Designing a minibinder against an oomycete glutaredoxin domain

The surface this binder covers combines loops bearing a tyrosine, two lysines and a threonine with a helix that presents a proline and a histidine, plus a polar stretch of another helix. It belongs to a glutaredoxin domain-containing protein from Oomycota. All structures here are models, so every effect on binding is a prediction rather than a measurement.

Target: MVSAKESVEAQVAAAPVGVYSKTYCPHSTATKMLLTQLGVRYKVVELDQIPDGSEQQHALEQLTEQKTVPNVFVWGKSIGGNADVQDLHKDGKLEPLLKQHGGL

Starting binder, 85 residues: GSSSDEEYAKAIERLRRMYEENNIPATEDYLKKVAAVILLAEKEDVSEEIRELAREFMEQMEEDDIEEIKEEYEEFLAKEEEEEG

Co-folded model of the target and the binder:
């Protein structure tokens, strides 16, 4: 049986851009809307839709010190939640970061 | 309606303002569910309809998610009180 931590590690390593999300969470929705608007190819894990979502959320806290969603990964590194991503975008830093790491 | 129904409607309106001010695309359905959770935590005399809605929504959530929503709401209320007063 693969642990939730191992699942998270594999998921963040497998895609240039990943978003941990919950389908009901409006902050997660705001992040996904922005990335889609920018044309980013990203993978989503909807933690409320998978059997071990609670365990993966705990693993995310251990790995990133952030338990809440959204939690956005670029090149295997968490860049934070919706506020962090929106701030990077407002500062003109998000698109260059994504282009550098293959998400755009 | 009842006193708890009035407080429920007020909580929904406050949450709508909170999310609008922060450009967060909360649906009316989400606002109703979050307001129910908040009201259940604050009052013992909520209607059975509100209680059931809150209970169902909390089953989808982690305890930390519930605490985050409450903290976010409480911070917003404190901010409103400063502006009014």
């Amino acid at each position: 049986m693969v642990s939730a931590k191992e699942s998270v590690e594999a998921q963040v390593a497998a895609a240039p851009v990943g978003v941990y999300s919950k389908t009901y969470c409006p902050h997660s929705t705001a992040t996904k809307m922005l990335l889609t608007q920018l044309g980013v190819r990203y993978k989503v894990v909807e933690l409320d839709q998978i059997p071990d979502g609670s365990e993966q959320q705990h693993a995310l806290e251990q790995l990133t010190e952030q338990k809440t969603v959204p939690n956005v990964f670029v090149w295997g590194k968490s860049i934070g939640g919706n506020a962090d991503v929106q701030d990077l975008h407002k500062d003109g830093k998000l698109e260059p970061l994504l282009k550098q790491h293959g998400g755009l | 309606g009842s006193s708890s129904d009035e407080e429920y409607a007020k909580a929904i309106e406050r949450l709508r303002r909170m999310y609008e001010e922060n450009n967060i695309p909360a649906t009316e359905d989400y606002l109703k569910k979050v307001a129910a959770v908040i009201l259940l935590a604050e009052k013992e005399d909520v209607s059975e309809e509100i209680r059931e809605l809150a209970r169902e929504f909390m089953e989808q959530m982690e305890e930390d998610d519930i605490e985050e929503i409450k903290e976010e709401y409480e911070e917003f209320l404190a901010k409103e009180e400063e502006e009014e007063g």

Each mutant is compared with the parent, the best design up to that point. Swaps are always in the binder.

1. Q: The binder's Ile24 sits in a loop and rests against the target's Pro26 and His27. What does I24L do? A: Predicted binding is about the same, and the parent stays. Leucine touches the same pair. The binder's Tyr19 shifts from the target's His27 to Pro26, while its Pro25 and Ala26 lose touch with that proline and its Met61 reaches the target's Tyr24. The gains and losses may cancel.

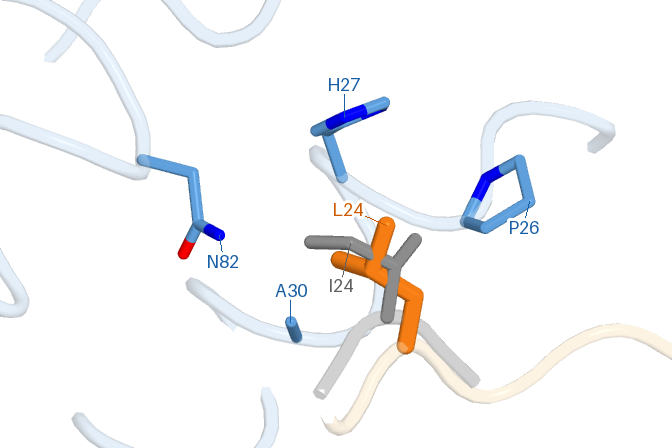
I24L near the target's Pro26 and His27, with the old side chain gray, the new one orange and target residues blue. Only one of the repeated predictions is pictured each time, with dashes for its possible hydrogen bonds; the text follows the consensus of the predictions, so the two can differ.

2. Q: How does I24M, a longer and more flexible side chain, fare against the same proline and histidine? A: Computed binding goes down. Methionine keeps both contacts and adds the target's Ala30, while its neighbors rearrange much as they do with leucine. The extra reach may not repay the cost of ordering a flexible chain.

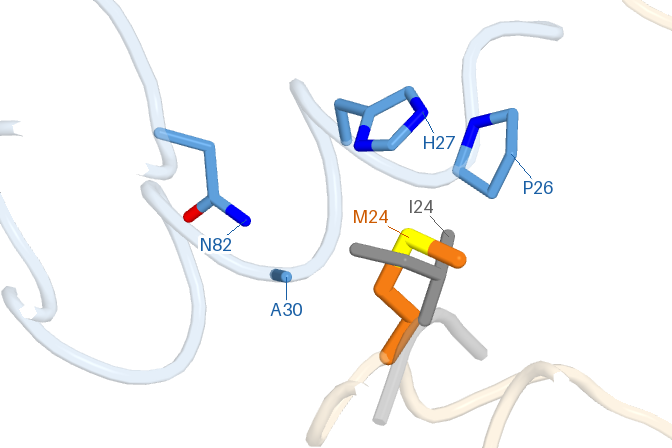
I24M with the target's Pro26, His27 and Ala30.

3. Q: In the binder's second helix, Tyr30 lies against the target's Tyr24 and Pro26. What follows from Y30M? A: The swap is expected to hurt. Methionine reaches both partners, but the binder's Pro25 slips off the target's Pro26 and Thr29. A flat aromatic face probably suits these two rings better than a thin chain does.

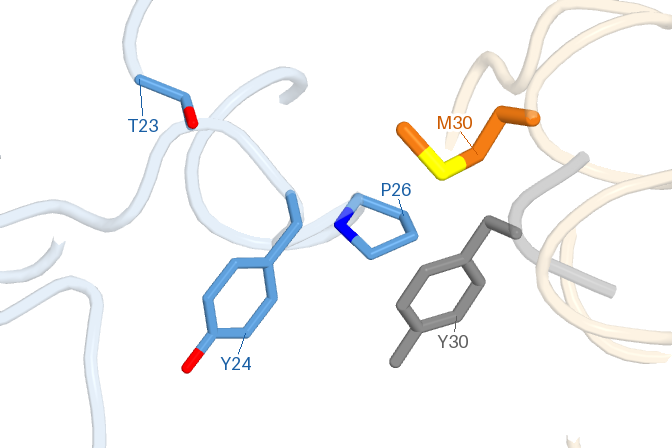
Y30M beside the target's Tyr24 and Pro26.

4. Q: Glu72, in the binder's fourth helix, hydrogen bonds to the target's His27. What happens when E72R reverses its charge? A: Predicted affinity decreases. Arginine still forms a hydrogen bond there, but the binder's Glu68 no longer leans on the target's Thr68. An acid is plausibly the better partner for histidine, which can donate a hydrogen bond and sometimes carries a positive charge.

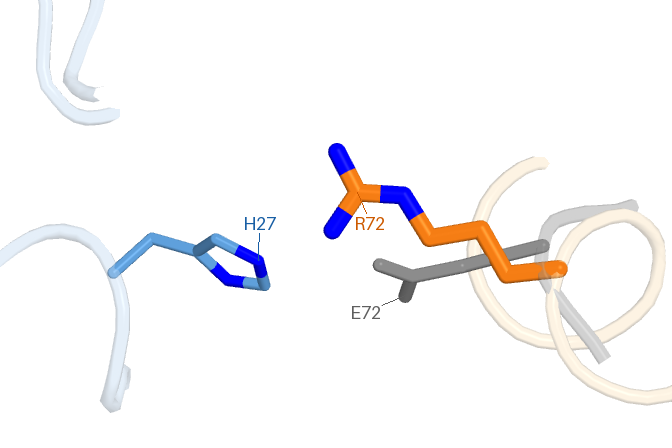
E72R and the target's His27.

5. Q: The binder's Ser2, in the first helix, has no steady target contact, and its loop residue Glu62 touches and hydrogen bonds to the target's Ser54. What do S2P and E62T do together? A: Computed binding goes up, and this mutant becomes the parent. Pro2 stays clear of the target, Thr62 only grazes the target's Lys22, Ser54 and Gln57, and the backbone of the binder's Gln60 gains a hydrogen bond to the target's Tyr24. A shorter, neutral residue may let the loop settle, though neither swap can be credited alone.

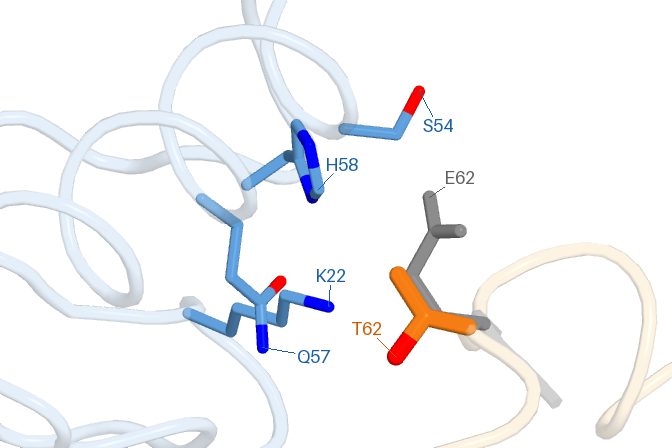
E62T among the target's Lys22, Ser54, Gln57 and His58.

6. Q: The binder's Phe57, in the third helix, sits against the target's Tyr24. Its Asp65, in the fourth, forms a salt bridge with the target's Lys22 and a hydrogen bond with Gln57. What comes of F57L with D65L? A: Predicted binding is far weaker, and the model cannot place the binder reliably. Leucine at 65 can make neither polar bond, a likely cause, although the lost ring at 57 may contribute.

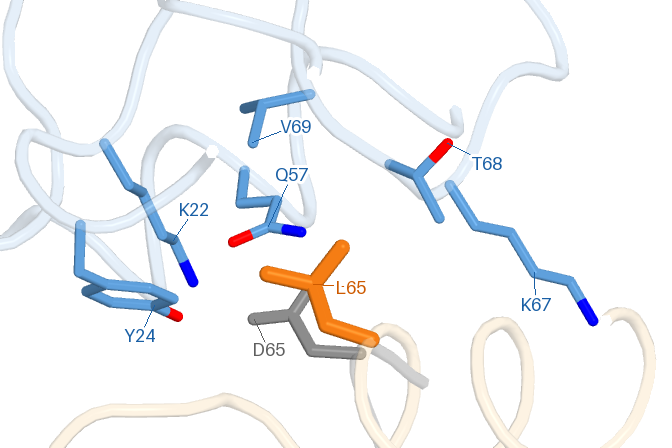
D65L laid onto the parent's pose, near the target's Lys22, Tyr24 and Gln57.

7. Q: What if D65Q alone puts a neutral amide in place of the acid that pairs with the target's Lys22 and Gln57? A: Predicted affinity decreases sharply. Glutamine touches the target's Lys22 and hydrogen bonds to it and to Tyr24, but the salt bridge and the link to Gln57 are gone. The position seems to need a short, charged side chain, beyond simply being polar.

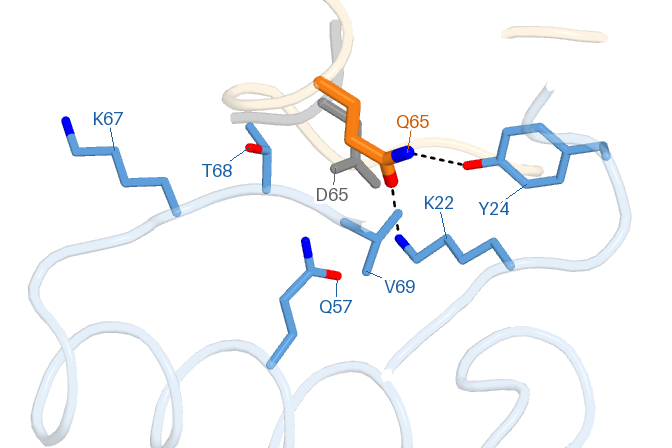
D65Q with the target's Lys22, Tyr24 and Gln57.

8. Q: The binder's Ala26, in the loop before the second helix, touches the target's Pro26. What is the effect of A26D? A: It is predicted to weaken binding greatly, and no dependable bound arrangement emerges. Aspartate is larger and charged, and the proline ring offers it no hydrogen bond, so crowding and the cost of shedding water are both plausible reasons.

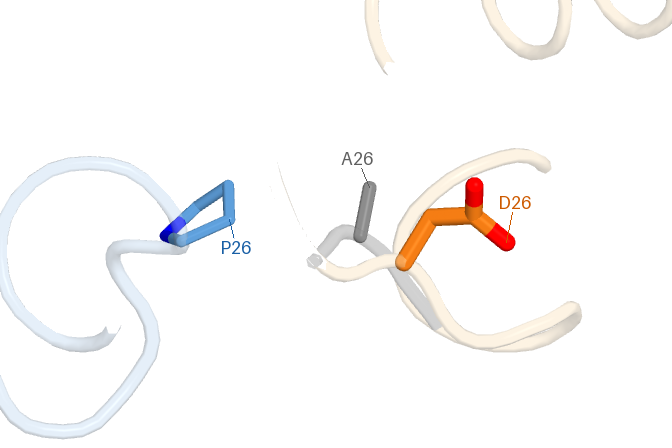
A26D laid onto the parent's pose, next to the target's Pro26.

9. Q: The parent now carries Pro2 and Thr62, and its Ile24 still meets the target's Pro26 and His27. What does I24L do in this setting? A: Predicted binding is stronger, and Leu24 is carried forward. Leucine keeps both partners, and the binder's Tyr19 gains the target's Pro26, though its Gln60 loses the backbone bond to the target's Tyr24. Unlike in the first mutant, the binder's Pro25 and Ala26 stay on the proline, which may explain why the same swap fares differently.

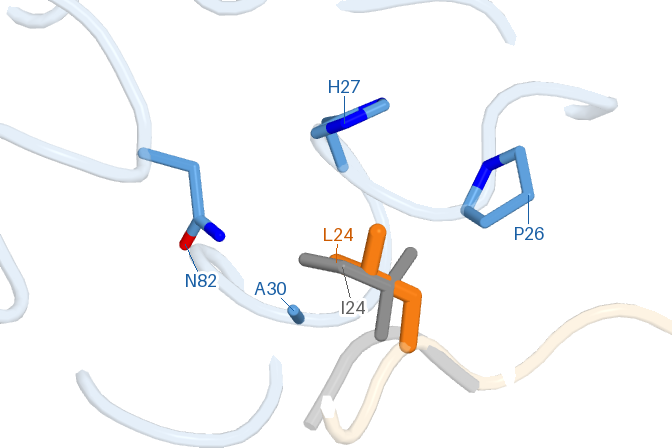
I24L facing the target's Pro26, His27 and Ala30.

10. Q: Arg14, in the binder's first helix, makes no lasting contact with the target. What does R14K, which keeps the charge, bring? A: Predicted affinity increases, so Lys14 joins the parent. Lysine also stays off the target, and the contacts do not explain the gain.

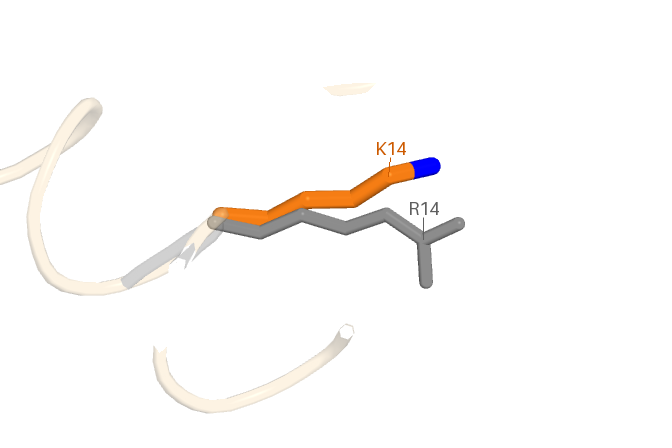
R14K, with no target residue close enough to be drawn.

11. Q: The binder's Ala26 touches the target's Pro26, and the backbone of its Gln60, in the third helix, now hydrogen bonds to the target's Lys22. How do A26L and Q60Y fare? A: Computed binding goes down steeply, with no trustworthy placement of the binder. Crowding at 26 would fit the aspartate result, but the bulky tyrosine could also be responsible.

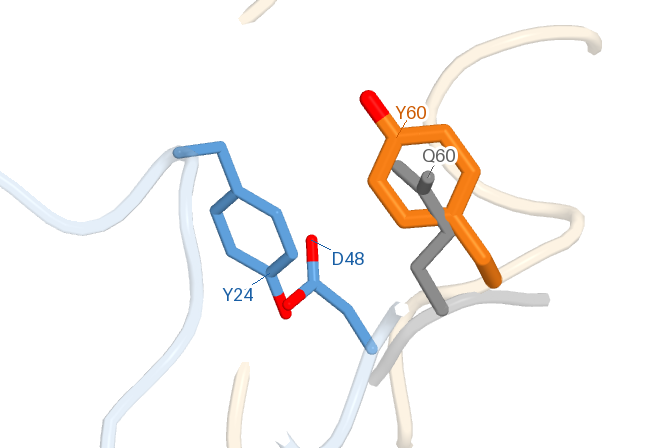
Q60Y near the target's Tyr24 and Asp48.

12. Q: The binder's Tyr30 contacts the target's Tyr24 and Pro26, while its Asp64, in the fourth helix, touches the target's Lys67 and lies near the like-charged Glu61. What results from Y30F with D64G? A: Predicted binding is weaker. Phenylalanine keeps both ring contacts, but glycine loses the target's Lys67 and only brushes Thr68, which loses its hydrogen bond to the binder's Glu68. Glycine may loosen the helix, or the tyrosine hydroxyl may matter; this pair cannot tell us which.

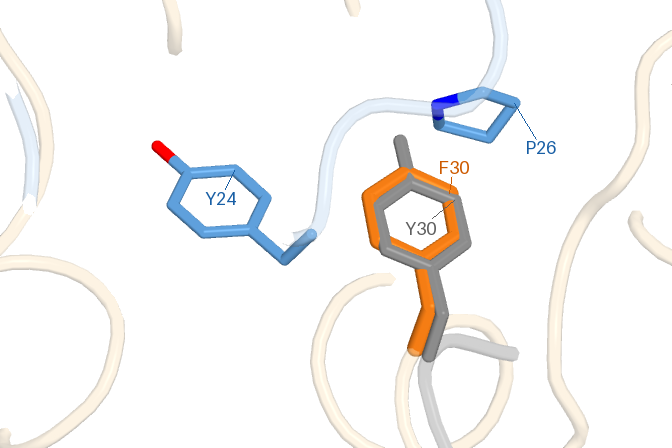
Y30F against the target's Tyr24 and Pro26.

13. Q: Glu68, in the binder's fourth helix, both touches and hydrogen bonds to the target's Thr68. What does E68L change? A: It is expected to hurt a great deal. Leucine maintains contact but cannot bond to the threonine, which suggests that this spot needs a polar group with enough reach.

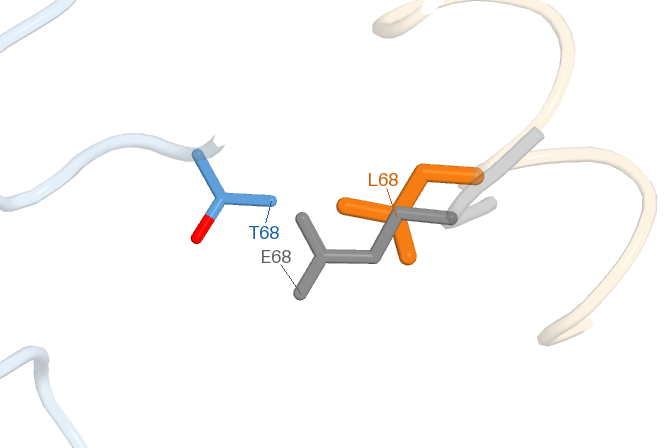
E68L beside the target's Thr68.

14. Q: The binder's Thr62 now nestles against the target's Ser54 and Gln57. What happens with T62D? A: Computed binding goes down by a wide margin. Aspartate leaves both partners, and its backbone bonds to the target's Tyr24 instead. The binder's Gln60 loses its bond to the target's Lys22, and its Ala26 comes off the target's Pro26. An acid in this already acidic loop may shift the fit, consistent with the earlier gain in the mutant that removes Glu62.

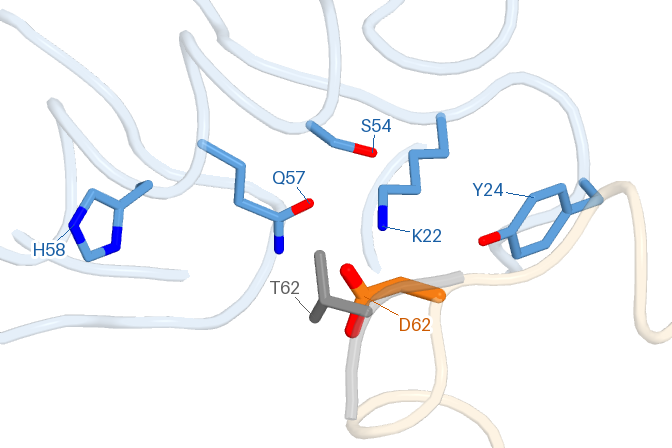
T62D among the target's Tyr24, Ser54 and Gln57.

15. Q: Return to the hydrogen bond between the binder's Glu72 and the target's His27. How does E72M fare? A: Predicted binding is much weaker. Methionine touches the histidine without bonding to it, and the binder's Glu68 loses its hydrogen bond to the target's Thr68. Arginine, which keeps a bond to the histidine, costs less against its own parent, so polar pairing probably matters here.

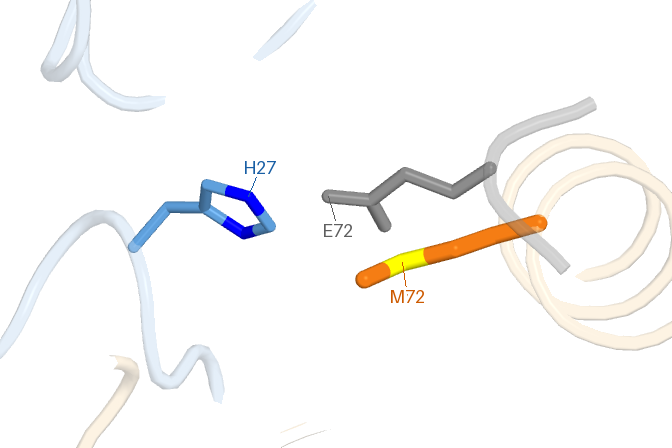
E72M next to the target's His27.

16. Q: The binder's Phe57 meets the target's Tyr24, and its Glu68 bonds to the target's Thr68. What do the larger ring of F57W and the shorter acid of E68D do? A: Together they are predicted to weaken binding severely. Tryptophan stays on the tyrosine, but aspartate scarcely reaches the threonine. The binder's Gln60 and Asp65 also lose hydrogen bonds to the target's Lys22 and Gln57, respectively. Too short a reach at 68 would agree with the leucine result, though tryptophan's bulk may share the blame.

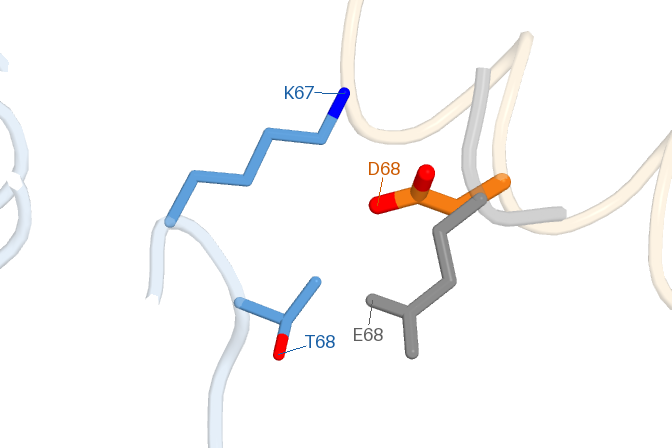
E68D with the target's Lys67 and Thr68.

17. Q: What about F57I with D64N, changing the binder's ring against the target's Tyr24 and its acid near the target's Lys67 and Glu61? A: Computed binding hardly moves, and the parent is kept. Isoleucine holds the tyrosine, asparagine holds the lysine without the like-charge pairing, and the binder's Gln60 gains contacts with the target's Tyr24 and Asp48. A ring at 57 seems dispensable in this combination, although the two swaps could offset each other.

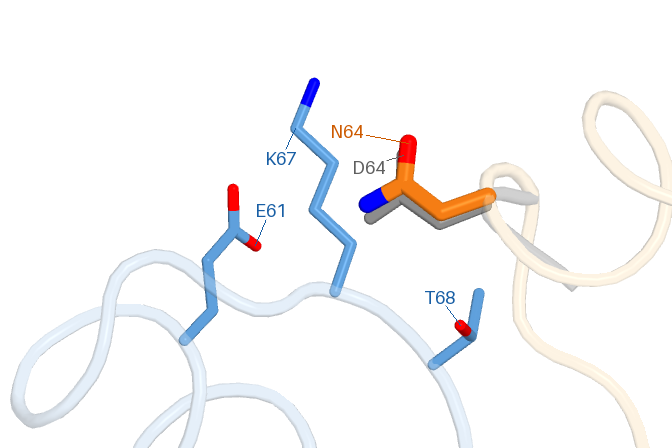
D64N near the target's Glu61, Lys67 and Thr68.

18. Q: Tyr19, in the binder's first helix, touches the target's Pro26, and the binder's Leu24 covers that proline and His27. What follows from Y19M with L24T? A: Predicted affinity decreases drastically, and the model finds no convincing way to dock the pair. Both swaps shrink side chains around the proline, probably stripping away its nonpolar cover, but their separate shares are unknown.

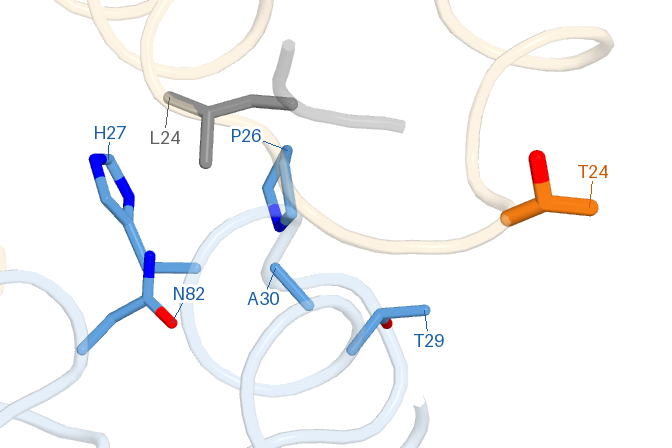
L24T laid onto the parent's pose, near the target's Pro26, His27 and Ala30.

19. Q: The binder's Ala26 sits on the target's Pro26, while its loop residue Met61 only skims the target's Lys22 and Tyr24. What do A26F and M61F do? A: The pair is expected to hurt badly. Phe61 settles against the target's Lys22, Tyr24 and Cys25, but Phe26 hardly meets the proline, and the binder's Tyr30 and Phe57 both lose the target's Tyr24. Either new ring could be displacing the established contacts, so extra packing in one place may come at a price elsewhere.

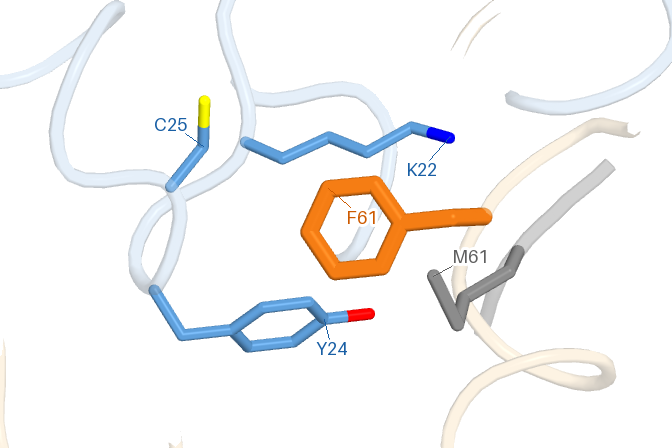
M61F with the target's Lys22, Tyr24 and Cys25.

The best design is the tenth mutant, carrying S2P, R14K, I24L and E62T. Its predicted binding is far stronger than that of the starting binder, and its interface is modeled with confidence.

Final binder: GPSSDEEYAKAIEKLRRMYEENNLPATEDYLKKVAAVILLAEKEDVSEEIRELAREFMEQMTEDDIEEIKEEYEEFLAKEEEEEG

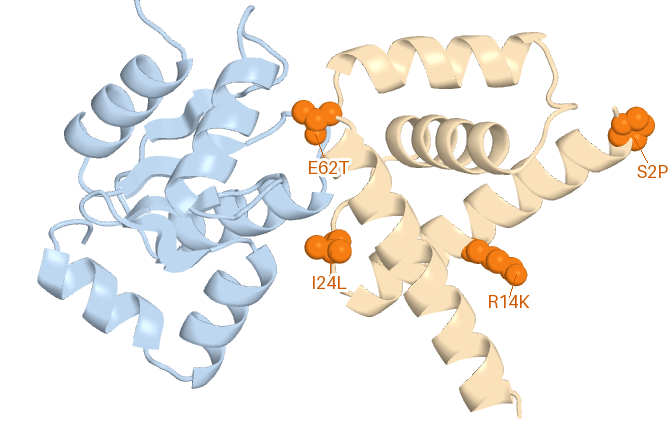
The whole final complex, with the target pale blue, the binder pale orange and side chains that differ from the start as orange spheres.

What does this target want from a binder? The predictions favor a close nonpolar fit around its Pro26, supplied by the binder's Tyr19, Leu24, Pro25, Ala26 and Tyr30. Leucine is preferred at 24 once Pro2 and Thr62 are present, and tyrosine at 30. Position 26 is best left small: every mutant enlarging it is predicted to bind far more weakly, though only aspartate is tested alone. The target's Tyr24 takes the binder's Tyr30 and a hydrophobic residue at 57.

Along the binder's fourth helix, the predictions favor three acids: Asp65 for the target's Lys22 and Gln57, Glu68 for its Thr68, and Glu72 for its His27. At binder position 62 they favor a small, neutral threonine. The changes to avoid are making those three acids nonpolar, neutralizing 65, reversing the charge at 72, placing aspartate at 26 or 62, and adding bulk that disturbs the packing on the target's proline and tyrosine.